User: The target is a bacterial peptidyl-prolyl cis-trans isomerase: MAAAPTTEKLPSGVIVEHVTQGTGAQPAADDVVKVNYRGTLPNGTEFDSSAKHGGPATFPLNRVIPCWTQGVQKMKVGGKAKLTCPAATAYGERGVGPIPPNTDLTFEVELVGIVK

The starting antibody Fv is: VH: EVKLHQSGAELVNPGASVKISCKAPGYFPEPNTYEWVKQRPGHGLEWIGEIIVFDGKMNYNEKFKDKATFTADTSSNTAYMQLSSLTSDDSAVYYCAKFVFMYWGQGTTVTVSS VL: DIELTQSPSSMYASLGERVTITCKASQDDNKDLNWFQQKPGKSPKTLIYHDRILMDGVPSRFSGSGSGQDYSLIISSLEFEDMGIYYCLQNPDGPSTFGGGTKLELK

Computed backbone of the complex, before any changes:
Amino acid sequence: MAAAPTTEKLPSGVIVEHVTQGTGAQPAADDVVKVNYRGTLPNGTEFDSSAKHGGPATFPLNRVIPCWTQGVQKMKVGGKAKLTCPAATAYGERGVGPIPPNTDLTFEVELVGIVK
Amino acid sequence: EVKLHQSGAELVNPGASVKISCKAPGYFPEPNTYEWVKQRPGHGLEWIGEIIVFDGKMNYNEKFKDKATFTADTSSNTAYMQLSSLTSDDSAVYYCAKFVFMYWGQGTTVTVSS
Amino acid sequence: DIELTQSPSSMYASLGERVTITCKASQDDNKDLNWFQQKPGKSPKTLIYHDRILMDGVPSRFSGSGSGQDYSLIISSLEFEDMGIYYCLQNPDGPSTFGGGTKLELK
């Protein structure tokens, strides 16, 4: 039986699937992170990516959606993970733009660095 | 550069209302929070309040809670602030900001005629 | 509740000078402090958030320091384009409060 990538399910229902383990620092909730990311709907349609904004993006972890606040803290710099976000940890009953109400999301995230 | 787009300048009569729009250019992995700020000519910045669209929570500066009303249209990624019962003291530039003040709009000048 | 007191309200400084602008909170609510620059006729621009983290594109001559109730914005070597008005603001978890501003002018 082949070993699967390391996967963590958080109490909120967020799933962190480590595609590549990082070897660098692990961010805390009050850190500012630099990431490459791609967000997709359940049907695989991309709704956003860092590439559309010209490259890696910088986000304070205490000001992002709960899925990211919780999930990115499980990563280390240099790592790549797939975050599965239950709607309650993303945009909930209201949605936003192309994201319908009560929609689970998937994010592919590469943690490029912690900004200090 | 990420920039919010606000509706154009308003010249209005005393006692009227005005509704200012603020459109975000994209979607960020944040709770869809919009901030509103007032600046009278020759004065500093005043925080009016915020709407956190994710959970519908609104926080108002007490000074403005009877003056300003926030709404948002999630399908168009646009937030609104309505100012009511306008007086000359309401003549100012109004800014929106997003992602806890990381991104700002260009401002909307409201002039209340005397 | 929270009151932010900026000092000085205005100042003159020479090119190349080290400039320090202070912001004092009336109490320590364990909130982040942010710094903004506003040039005449323009919208505010965020320089520093989370007490000391520079926004992308902000020159390294800018830095933030302090914690609790006492915060400073430091310009290590003043340049011509640094003239304007500087504001501090405390957030998140409303209500947020701006400081009164510090007007920085060339001597």

Where do they meet?

Expert: The heavy-chain CDR-H1 loop lies against target Phe59, Val64, Trp68 and Tyr91, with CDR-H3 beside Pro60 and Arg63. The light chain reaches target Asp30, Val32 and Val115. Numbering is sequential along each chain. Every structure and binding outcome here is computed, not measured.

User: If we make heavy-chain D55N/F99L, do we lose affinity?

Expert: No, predicted affinity is kept, so the parent, our running best, stays. Asn55, like Asp55, only grazes target Arg94. Leu99 gives up the contacts of Phe99 with target Phe59, Pro60, Arg63 and Val64, while heavy-chain Tyr27 gains target His53 and heavy-chain Phe101 gains Phe59, perhaps compensating.

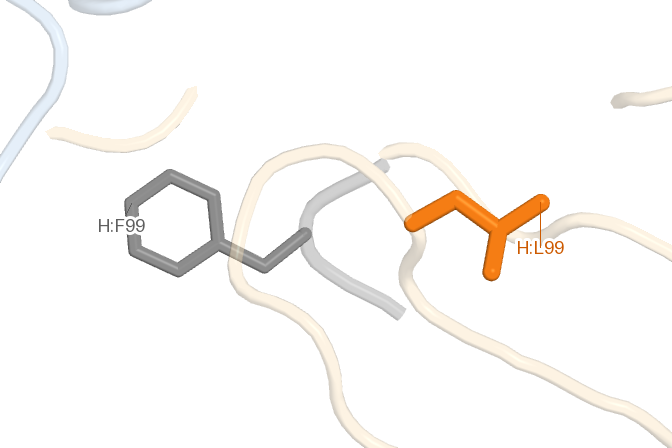
Heavy-chain F99L, with the old binder overlaid on the new pose and no target residue near enough to draw; close-ups show old side chains gray, new ones orange and target residues blue. The close-ups each come from a single predicted structure, whose polar contacts are dashed; the text goes by what most predictions agree on, which may be fewer bonds.

User: Would heavy-chain E30D likely compromise the hold on the target?

Expert: Unlikely; the modelled hold tightens, and this mutant becomes the parent. Glu30 only skims the target, whereas Asp30 hydrogen-bonds through its backbone to target Tyr91. The shorter side chain may help the loop settle. Elsewhere, heavy-chain Tyr103 bonds to the backbone of target Thr58, and light-chain Asp56 forms a salt bridge with target Lys34.

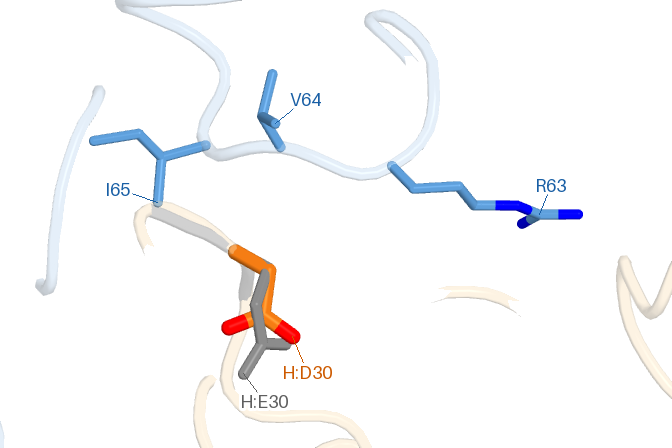
Heavy-chain E30D beside target Arg63, Val64 and Ile65.

User: Does heavy-chain T33D with light-chain R52K show enhanced affinity over the parent?

Expert: Yes, predicted affinity is enhanced, and both substitutions carry forward. Neither position holds a lasting target contact before or after, and heavy-chain Phe99 loses target Val64, so the contacts don't explain the gain.

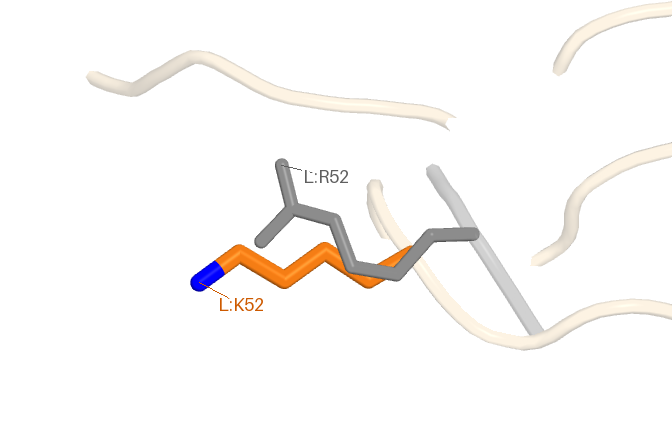
Light-chain R52K, with no target residue near enough to draw.

User: Can you tell me if heavy-chain P31E makes this a weaker binder?

Expert: Yes, it is predicted to be weaker, so Pro31 stays. Proline rests against target Arg63 and Val64, while glutamate finds no stable partner, even with arginine nearby. Heavy-chain Val53 also loses its backbone hydrogen bond to target Arg94. The ring probably supplies both nonpolar contact and loop stiffness.

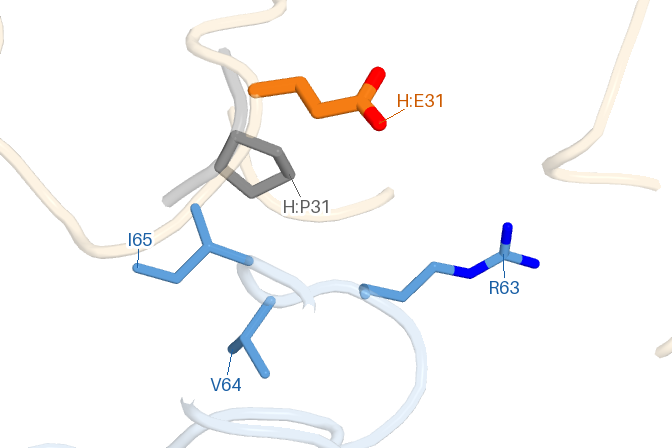
Heavy-chain P31E beside target Arg63, Val64 and Ile65.

User: If we make heavy-chain D55N alone, do we lose affinity?

Expert: No, we gain predicted affinity, and Asn55 joins the parent. Either residue only brushes target Arg94, although heavy-chain Tyr27 now reaches target Tyr37. Why removing the charge helps is unclear from these contacts.

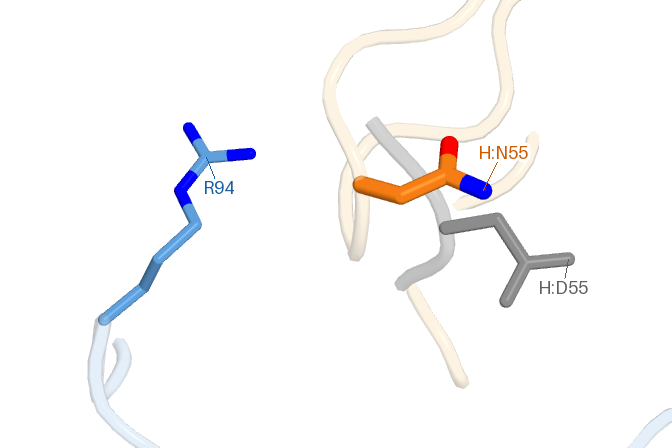
Heavy-chain D55N near target Arg94.

User: Would heavy-chain Y27W with light-chain D32K compromise the hold?

Expert: Unlikely; the modelled hold tightens greatly, making this the parent. Trp27 keeps the tyrosine's contacts with target His53 and Phe59 but drops Tyr37 and Ala57. Light-chain Asp32 has no lasting contact, whereas Lys32 forms a salt bridge with target Asp30. Heavy-chain Met102 also gains target Thr58. A broader ring and a complementary charge are both plausible contributors, but neither is tested alone.

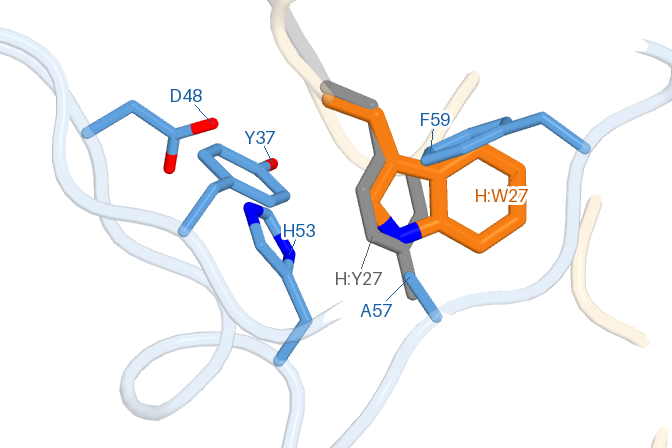
Heavy-chain Y27W among target Tyr37, Asp48, His53, Ala57 and Phe59.

User: Does heavy-chain F99L alone show enhanced affinity?

Expert: No, predicted affinity is diminished, and Phe99 stays. Leucine still meets target Phe59 and Pro60 but misses Arg63, which the larger, flat ring seems better able to reach. This loss may have offset the benefit of D55N in the earlier pair, though the parent differs.

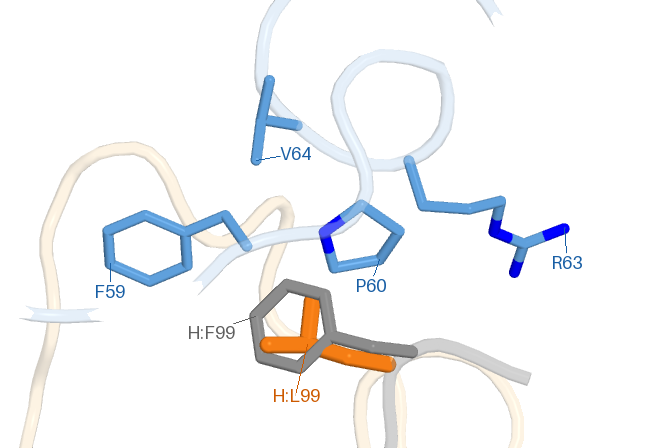
Heavy-chain F99L beside target Phe59, Pro60, Arg63 and Val64.

User: Is heavy-chain F54V/Y103T a weaker binder?

Expert: Yes, far weaker by prediction, so the parent stands. Val54 still touches target Tyr91, but Thr103 loses the tyrosine's hydrogen bond to the target Thr58 backbone. Heavy-chain Trp27 moves from target His53 and Phe59 to Val96, Gly97 and Pro98, and heavy-chain Phe28 loses target Phe47. Either substitution could drive that shift.

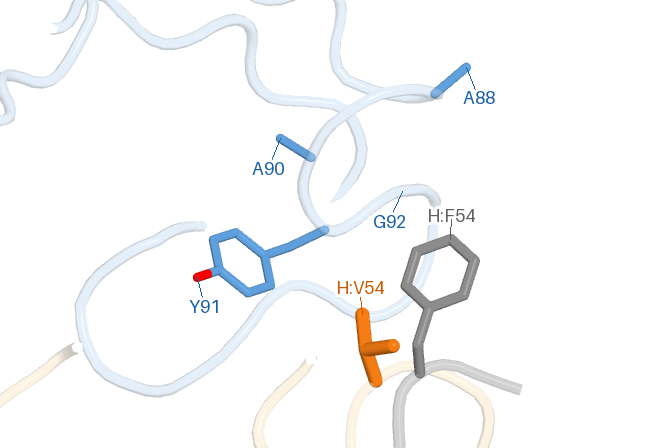
Heavy-chain F54V beside target Ala88, Ala90, Tyr91 and Gly92.

User: If we make heavy-chain P31D, do we lose affinity?

Expert: Yes, predicted affinity falls sharply, and Pro31 remains. Aspartate only grazes target Arg63 and Val64, where proline sits snugly, and heavy-chain Trp27 again leaves target His53 and Phe59. Both acids fare poorly here, suggesting that proline's shape matters more than a charge near Arg63.

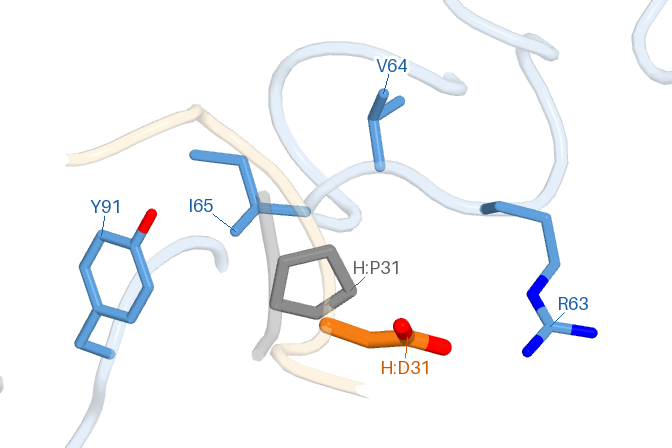
Heavy-chain P31D beside target Arg63, Val64, Ile65 and Tyr91.

User: Would heavy-chain D30M compromise the hold?

Expert: Yes, the modelled hold loosens greatly, so the parent is unchanged. Met30 touches target Phe59 but forfeits the backbone bond to Tyr91. Heavy-chain Pro29, Phe99 and Met102 lose target Val64, Arg63 and Thr58, respectively. The new hydrophobic contact apparently comes at the expense of the surrounding fit.

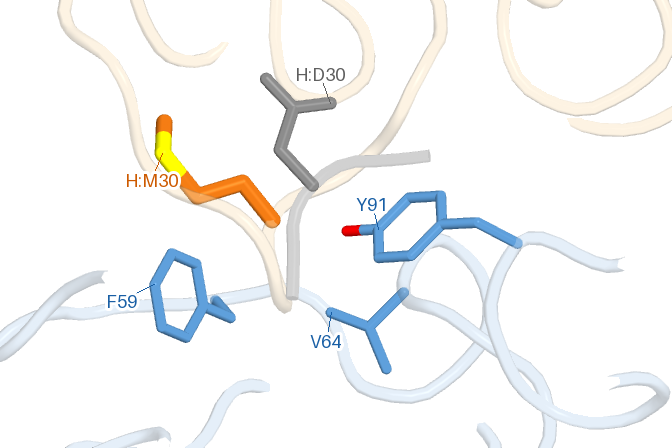
Heavy-chain D30M beside target Phe59, Val64 and Tyr91.

User: Does heavy-chain P29N show enhanced affinity?

Expert: No, predicted affinity is greatly diminished, and Pro29 stays. Asparagine keeps the backbone bond to target Ile65 and contacts with Phe59, Val64 and Trp68, but loses Tyr37. Farther off, light-chain Lys32 and His50 lose their bonds to target Asp30. A flexible polar residue probably suits this aromatic pocket poorly, consistent with an enzyme that acts on proline.

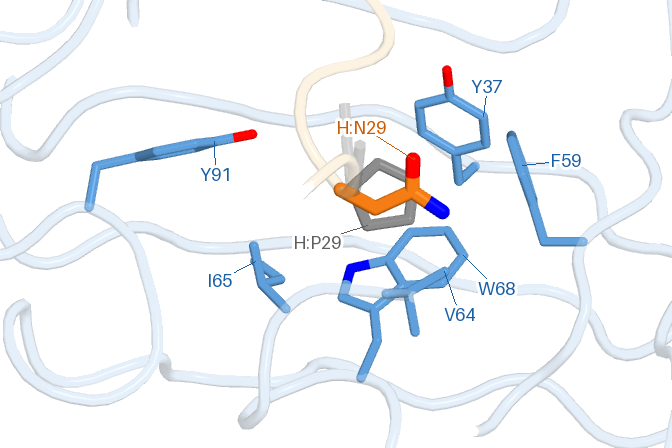
Heavy-chain P29N among target Tyr37, Phe59, Val64, Ile65, Trp68 and Tyr91.

User: Does light-chain L54F make this a weaker binder?

Expert: Yes, it is expected to be weaker, so Leu54 stays. Both residues form a backbone-to-backbone hydrogen bond with target Lys116, and phenylalanine also leans against that lysine. The contacts leave the decline unexplained.

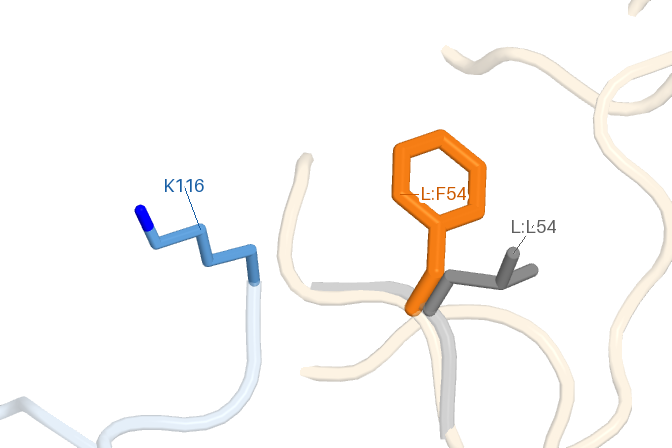
Light-chain L54F beside target Lys116.

User: If we make heavy-chain D30L, do we lose affinity?

Expert: Yes, predicted affinity drops steeply, and the parent keeps its aspartate. Leucine trades the bond to target Tyr91 for contact with Val64, and the same neighboring contacts disappear as with methionine. New salt bridges from heavy-chain Glu35 and Glu50 to target Arg63 don't make up the loss. Since aspartate also beats glutamate, a short polar side chain seems to fit best.

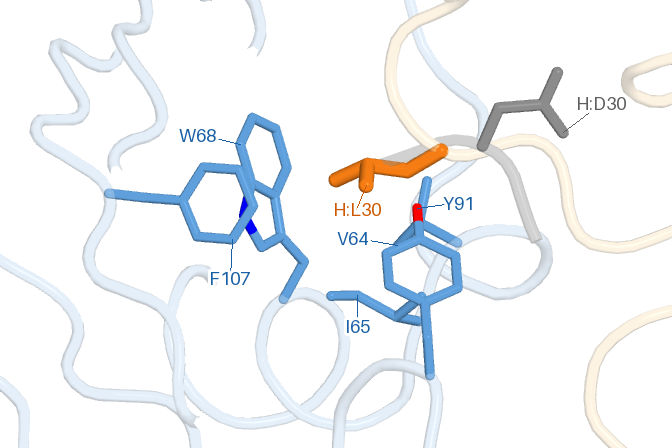
Heavy-chain D30L among target Val64, Ile65, Trp68, Tyr91 and Phe107.

User: Would heavy-chain Y103I with light-chain M55P compromise the hold?

Expert: Yes, the modelled hold is much looser, and neither is kept. Ile103 has no hydroxyl to bond with the target Thr58 backbone, and Pro55 loses methionine's faint contacts with target Thr58 and Val115. Heavy-chain Trp27 shifts as it does with F54V/Y103T. That points toward Tyr103 mattering, although it is never changed alone.

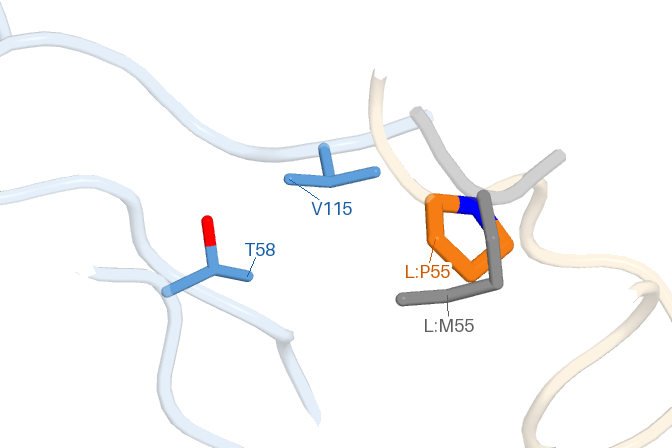
Light-chain M55P near target Thr58 and Val115.

User: Does heavy-chain W27I/F99L show enhanced affinity?

Expert: No, predicted affinity is greatly diminished, and the parent stays. Ile27 keeps target Phe59 but loses His53, which heavy-chain Glu1, Val2 and Gly26 contact instead. Leu99 again misses target Arg63, and the light-chain bonds to target Asp30 vanish. F99L alone costs less, so losing the tryptophan probably adds to the damage.

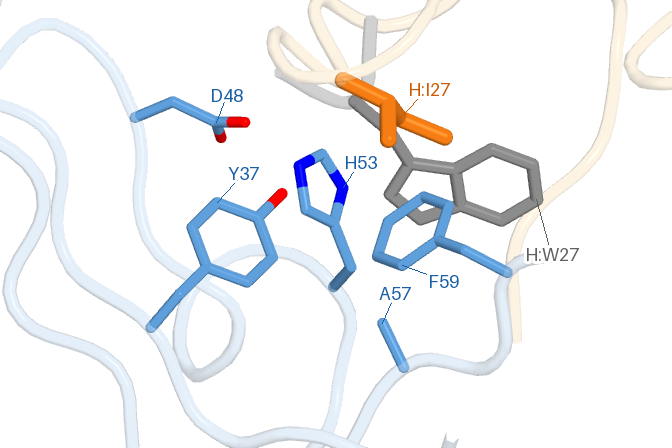
Heavy-chain W27I among target Tyr37, Asp48, His53, Ala57 and Phe59.

User: Which design comes out best, and what does this target want?

Expert: The best carries heavy-chain Y27W/E30D/T33D/D55N and light-chain D32K/R52K. It is predicted to bind far better than the start, with a confidently modelled interface.

Its sequence is: VH: EVKLHQSGAELVNPGASVKISCKAPGWFPDPNDYEWVKQRPGHGLEWIGEIIVFNGKMNYNEKFKDKATFTADTSSNTAYMQLSSLTSDDSAVYYCAKFVFMYWGQGTTVTVSS VL: DIELTQSPSSMYASLGERVTITCKASQDDNKKLNWFQQKPGKSPKTLIYHDKILMDGVPSRFSGSGSGQDYSLIISSLEFEDMGIYYCLQNPDGPSTFGGGTKLELK

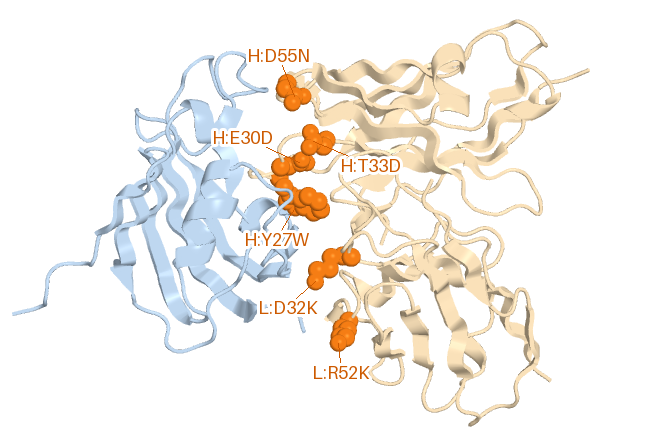
The final complex, with the target pale blue, the binder pale orange and side chains that differ from the start as orange spheres.

The predictions favor a heavy-chain CDR-H1 built from rings and one short acid. Trp27 lies against target His53 and Phe59, and Phe28 among target Phe47, Tyr91 and Ile99. Pro29 fills the pocket lined by target Tyr37, Phe59, Val64 and Trp68. Asp30 bonds through its backbone to target Tyr91, and Pro31 covers target Arg63 and Val64.

In CDR-H3, they favor aromatic Phe99 across target Phe59, Pro60 and Arg63, and probably Tyr103 bonding to target Thr58. On the light chain, the favored design pairs opposite charges: Lys32 with target Asp30, and Asp56 with target Lys34.

They disfavor polar replacements for heavy-chain Pro29 or Pro31, hydrophobic side chains at heavy-chain position 30, smaller replacements for the interface aromatics, and phenylalanine at light-chain position 54. An added contact is a poor guide when the surrounding fit suffers.